Scientist: The target is a DUF4298 domain-containing protein from Neisseriaceae: MNKLQNKINETQKKYDELCELLPELEADLVRFQRAVMLIRELENFAADDFLHIYEVMEDGEEFDLKTNGNLSVMNEDAVWNAFCDFQRIAWARIREATAALDPNEQES

The starting design is a 69-residue minibinder: SKISQIRAAVEEKYGEYERESAKINRKARKALAEGNIRRVAKLLKELKNSLNGIGQELVDRIKEILAQP

Predicted starting complex, target first:
Amino acid sequence: MNKLQNKINETQKKYDELCELLPELEADLVRFQRAVMLIRELENFAADDFLHIYEVMEDGEEFDLKTNGNLSVMNEDAVWNAFCDFQRIAWARIREATAALDPNEQES
Amino acid sequence: SKISQIRAAVEEKYGEYERESAKINRKARKALAEGNIRRVAKLLKELKNSLNGIGQELVDRIKEILAQP
């Protein structure tokens, strides 16, 4: 087997792997956009509603706070943690994208 | 090149984001340990506003880079 055939075969394997990854990357863009909308809604809840509900609960009002395993949104850490996680992910995405598009090979 | 300048701006603003986020998070953890829920809520608003400002500065810098000849 000659070296040119080996190069074709190796390149084909890489191309095939990329072909499998690309639809997943496209789907990830859609999931990210949904997460953007969700985090904005949670930020509004934290800014507009959380303290009022918290005070009403302290005064004795009962609410059903059951979840399916996630933290309750009435836990003061829940929205805070989600916001911080989302910020970290968004910054990672733009940093990785700009690095990938930069023809230079070094890190800044 | 313009993409290299954009990458540099992103890395600079990422550094600002990291420092600002760490500062406000330290204050928030202190307020949480004290049970001061009103201060925690205020600090989340402060964090959101501060990070939005950094994001806006990045957008402005990118526009400036793209407008260069």
């Amino acid at each position: 087997m000659n070296k040119l055939q080996n190069k074709i075969n190796e390149t084909q394997k890489k191309y095939d792997e990329l072909c499998e990854l690309l639809p997943e990357l496209e789907a990830d863009l859609v999931r990210f956009q949904r997460a953007v909308m969700l985090i904005r809604e949670l930020e509004n809840f934290a800014a507009d509603d959380f303290l009022h509900i918290y005070e009403v609960m302290e005064d004795g009002e009962e609410f059903d706070l059951k979840t399916n395993g996630n933290l309750s949104v009435m836990n003061e850490d829940a929205v805070w943690n989600a916001f911080c996680d989302f910020q970290r992910i968004a910054w990672a995405r733009i940093r990785e994208a700009t690095a990938a598009l930069d023809p230079n090979e070094q890190e800044s | 090149s313009k993409i290299s300048q954009i990458r540099a701006a992103v890395e600079e603003k990422y550094g600002e984001y990291e420092r600002e986020s760490a500062k406000i998070n330290r204050k928030a953890r202190k307020a949480l340990a004290e049970g001061n829920i009103r201060r925690v809520a205020k600090l989340l608003k402060e964090l959101k506003n501060s990070l939005n400002g950094i994001g806006q500065e990045l957008v402005d810098r990118i526009k400036e880079i793209l407008a260069q000849p």

What does the site look like?

Colleague: Two binder helices lie across a mostly helical target surface. The target's Trp80, Phe83 and Trp91 line the middle, with its acidic Glu76 and Asp77 at one end and Asp102 at the other. Every structure and binding effect here is computed, not measured.

Scientist: The first trial is V40E, in helix 2, where valine grazes the target's Trp80. Which binds more strongly, the variant or our starting baseline?

Colleague: Neither; the predictions look equivalent, so valine stays. The glutamate sits near the target's like-charged Asp77, at no evident cost.

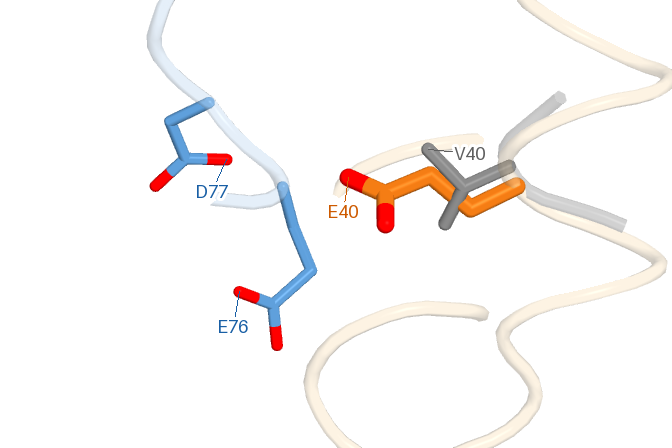
V40E beside target Glu76 and Asp77, with the old side chain gray, the new one orange and target residues blue. The close-ups each come from a single predicted structure, whose polar contacts are dashed; only those that persist from model to model count as bonds in the text.

Scientist: Arg7, in helix 1, touches target Thr98 and Ala99 and forms a salt bridge with Asp102. What happens with R7M?

Colleague: Predicted binding deteriorates. Methionine keeps those neighbors and reaches target Glu105, but the bridge goes, as does binder Ser4's hydrogen bond to Asp102. That acid probably needs a polar partner.

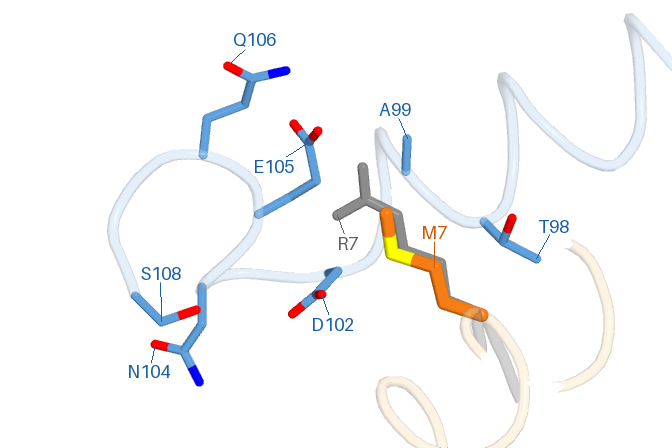
R7M with target Thr98, Ala99, Asp102 and Glu105.

Scientist: Asn25, in helix 1, rests against target Trp80 and hydrogen-bonds to it. What is the net effect of N25Y?

Colleague: None is predicted. Tyrosine loses the bond and only brushes the ring, suggesting that the bond is dispensable.

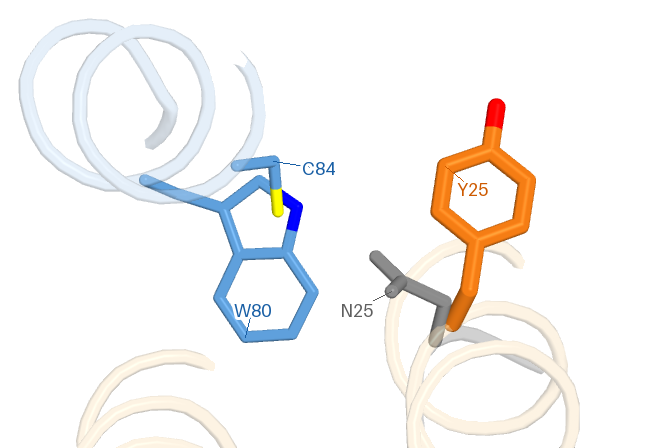
N25Y with target Trp80 and Cys84.

Scientist: Leu32, in helix 1, lies against target Glu76 and Asp77. How does L32Y rank against the baseline?

Colleague: They look equivalent in the predictions. Tyrosine touches the same two acids and, like leucine, offers them no opposite charge.

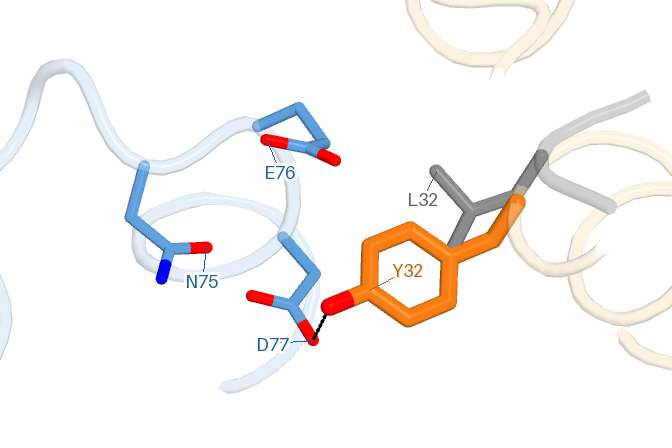
L32Y with target Glu76 and Asp77.

Scientist: Ile3, early in helix 1, contacts target Leu101 and Asp102. What happens with I3M?

Colleague: Binding is expected to stay level. Methionine keeps both contacts and adds target Pro103, apparently serving as a comparable hydrophobic side chain.

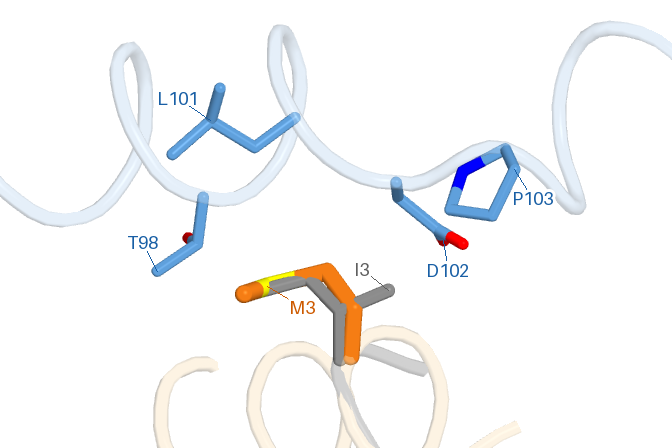
I3M with target Leu101, Asp102 and Pro103.

Scientist: And the net effect of I3S, replacing that same isoleucine?

Colleague: A net loss in predicted binding, so isoleucine stays. Serine only skims target Leu101 and Pro103. Since methionine is tolerated, this position probably needs enough nonpolar bulk to cover that leucine.

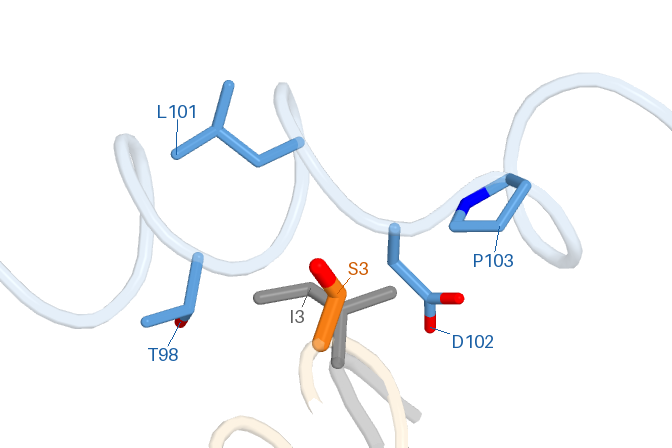
I3S with target Leu101, Asp102 and Pro103.

Scientist: L32K replaces the binder leucine beside target Glu76 and Asp77. Which is stronger, variant or baseline?

Colleague: The variant is predicted to be far stronger and becomes the baseline. Lysine forms a salt bridge with Asp77 and lies against target Trp80. Its charged tip and hydrocarbon stem plausibly suit an acid beside a ring better than neutral leucine or tyrosine does. Elsewhere, binder Val40 gains contact with target Glu76 and Trp80, and binder Ala41 with target Phe50, while binder Leu44 leaves target Phe83.

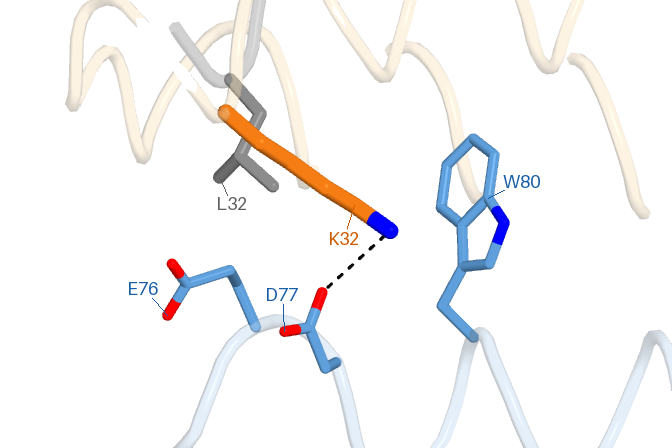
L32K with target Glu76, Asp77 and Trp80.

Scientist: In this baseline, Lys48 in helix 2 touches target Glu43. What happens with K48I?

Colleague: Predicted binding improves, and the mutation is carried forward. Isoleucine still touches Glu43 and also meets target Phe83, though binder Lys32 loses some packing against target Asp77. The starting design's salt bridge from position 48 is already absent before this mutation, so a hydrophobic side chain probably gains ring contact while giving up little.

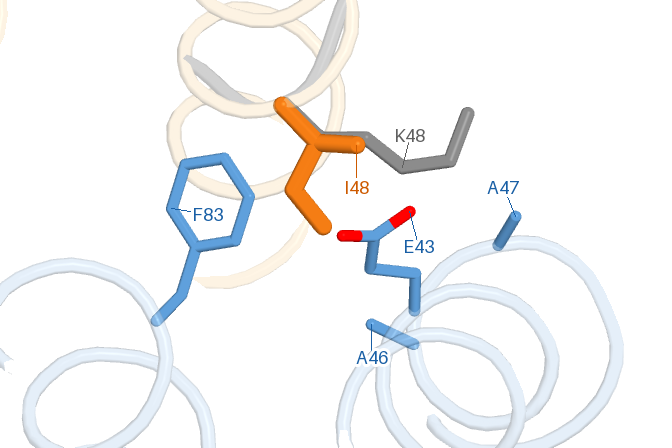
K48I with target Glu43 and Phe83.

Scientist: Ile37, in helix 2, sits against target Phe50, Tyr54 and Glu76. What is the net effect of adding I37H to L32K+K48I?

Colleague: No net effect is computed. Histidine hydrogen-bonds to Glu76 but leaves both rings, and binder Val40 loses target Trp80. The polar gain may offset the lost packing.

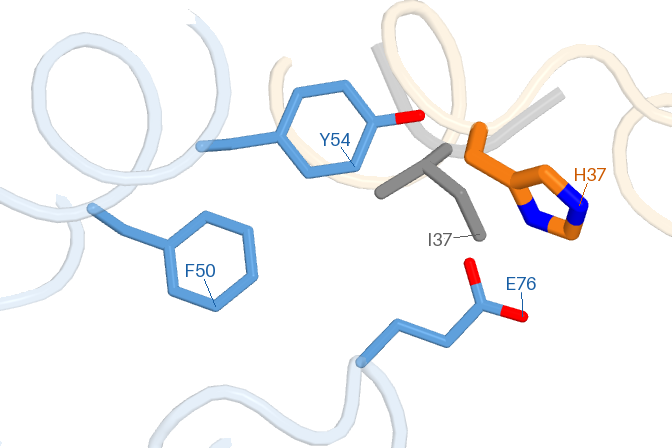
I37H with target Phe50, Tyr54 and Glu76.

Scientist: Ala28, in helix 1, touches target Trp80. How does A28L compare with the baseline?

Colleague: The baseline is predicted to bind far more strongly. Leucine still touches Trp80, but the surroundings shift: binder Ile24 and Ile48 gain packing against that ring, binder Asn25 and Val40 lose it, and binder Ile37 leaves target Phe50. The extra bulk probably disturbs a close fit that alanine allows.

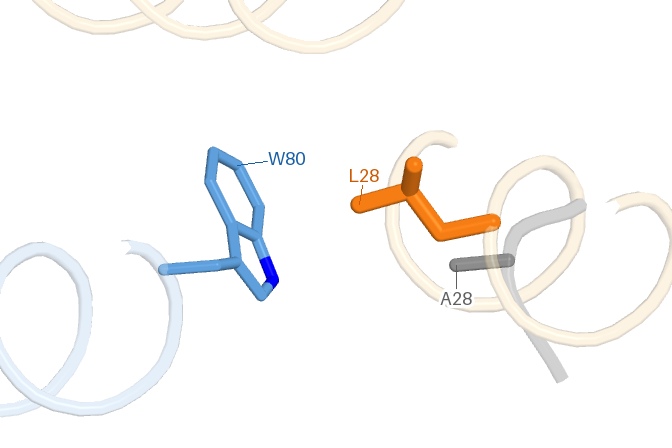
A28L with target Trp80.

Scientist: Ile6, in helix 1, just reaches target Thr98. What happens with I6S?

Colleague: Modelled binding holds level. Serine makes no lasting target contact, but there seems to be little to lose here.

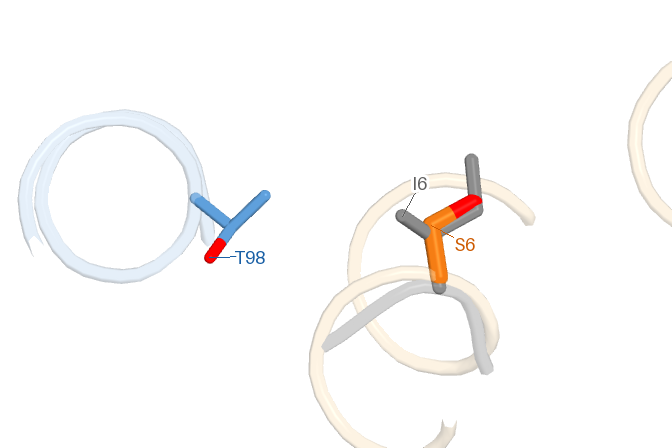
I6S with target Thr98.

Scientist: Lys13, in helix 1, lies along target Trp91. What does K13Y do overall?

Colleague: It brings no predicted gain or loss. Tyrosine touches the same ring, and binder Ile24 gains contact with target Trp80. Lysine's stem may already supply the useful packing.

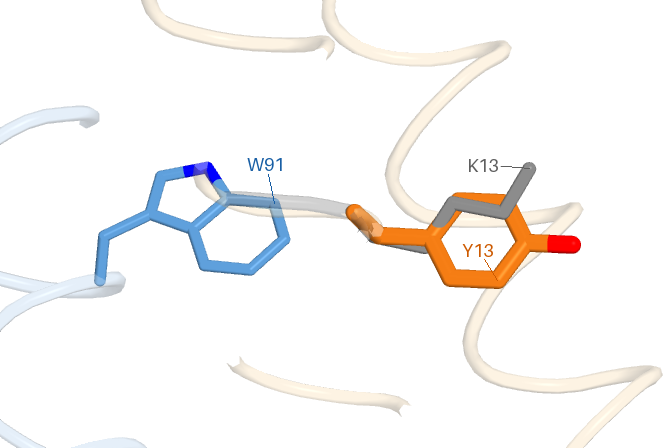
K13Y with target Trp91.

Scientist: Binder Arg7 now touches target Thr98 and Ala99 and bridges to both Asp102 and Glu105. Which is stronger, R7T or the baseline?

Colleague: Neither, by prediction. Threonine hydrogen-bonds to Asp102 and touches Glu105, while binder Lys32 regains packing against target Asp77. Set beside methionine, this suggests that a polar partner for Asp102 matters more than charge, although the two trials have different baselines.

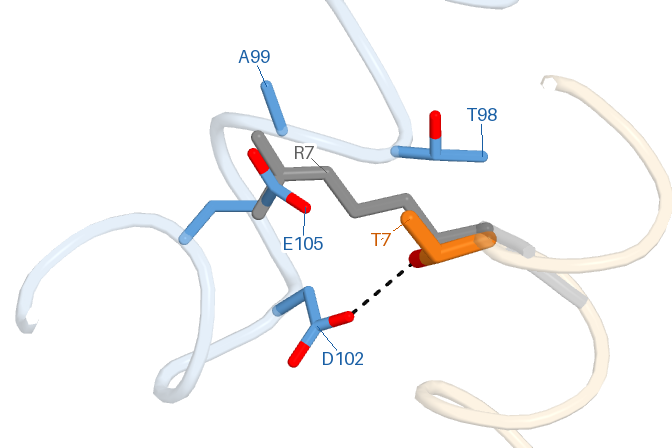
R7T with target Thr98, Ala99, Asp102 and Glu105.

Scientist: Ile24, in helix 1, has only glancing contact with target Trp80. What happens with I24V?

Colleague: Binding is expected to stay about the same. Valine settles against the ring, apparently too small a change to matter.

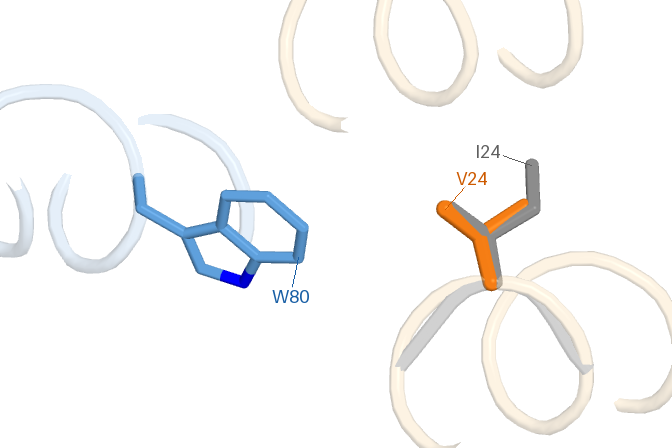
I24V with target Trp80.

Scientist: Binder Val40 now contacts target Glu76 and Trp80. What is the net effect of V40L?

Colleague: None is predicted. Leucine keeps only Glu76, binder Arg38 loses packing against target Glu55, and binder Ala41 leaves target Leu51. The contacts don't explain why these losses are tolerated.

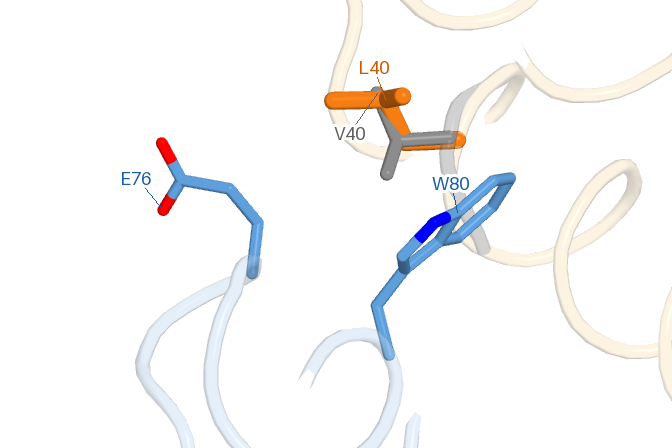
V40L with target Glu76 and Trp80.

Scientist: Glu11, in helix 1, forms a salt bridge with target Arg95. Where does E11Q rank?

Colleague: Level with the baseline in computed binding. Glutamine hardly reaches Arg95, while binder Ile3 picks up target Thr98. The bridge may contribute little, as is common when water competes for the charges.

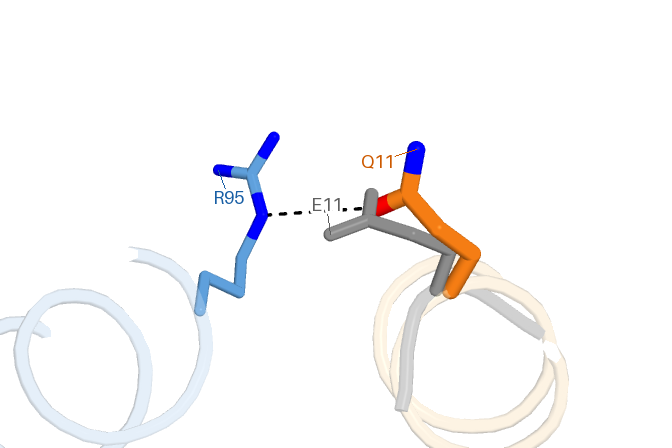
E11Q with target Arg95.

Scientist: Binder Ile3 still touches target Leu101 and Asp102. What happens with I3M on this baseline?

Colleague: Predicted binding again stays level. Methionine holds the same two contacts, consistent with nonpolar bulk mattering more than exact shape.

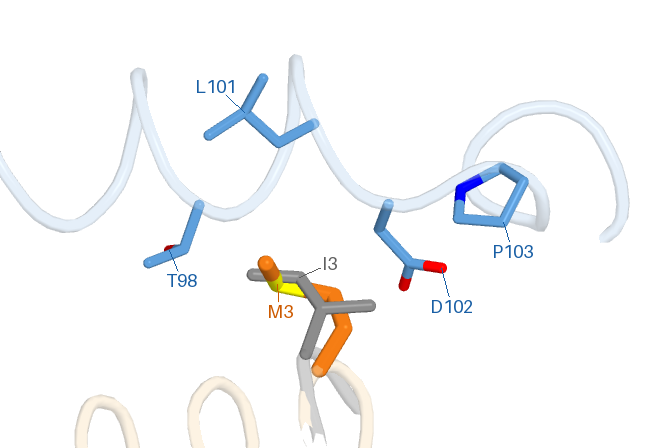
I3M with target Thr98, Leu101, Asp102 and Pro103.

Scientist: Which design ranks highest overall?

Colleague: L32K+K48I, which has a confidently modelled interface and is predicted to bind far better than the start: SKISQIRAAVEEKYGEYERESAKINRKARKAKAEGNIRRVAKLLKELINSLNGIGQELVDRIKEILAQP

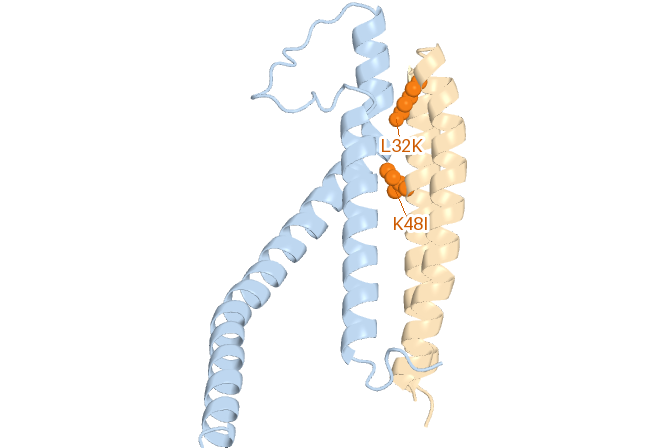
The whole final complex, with the target pale blue, the binder pale orange and the L32K+K48I side chains as orange spheres.

Scientist: So what does this target want from a binder?

Colleague: The predictions favor nonpolar cover for its aromatic middle and polar partners for its acidic ends. On the binder, that means lysine at 32 beside target Asp77 and Trp80, and a hydrophobic side chain such as isoleucine at 48 against target Phe83. They also favor a small residue at 28, isoleucine or methionine at 3, and a hydrogen-bond donor such as arginine or threonine at 7.

In the model, binder Leu43, Leu44, Leu47 and Leu51 cover the target's Trp80 and Phe83 patch, while binder Tyr14, Tyr17, Ile54 and Leu58 surround target Trp91, though no trial tests those positions. A new contact alone often leaves predicted binding unchanged. The changes to avoid, by these predictions, are adding bulk at 28, shrinking 3 to a small polar residue, and leaving target Asp102 without a polar partner.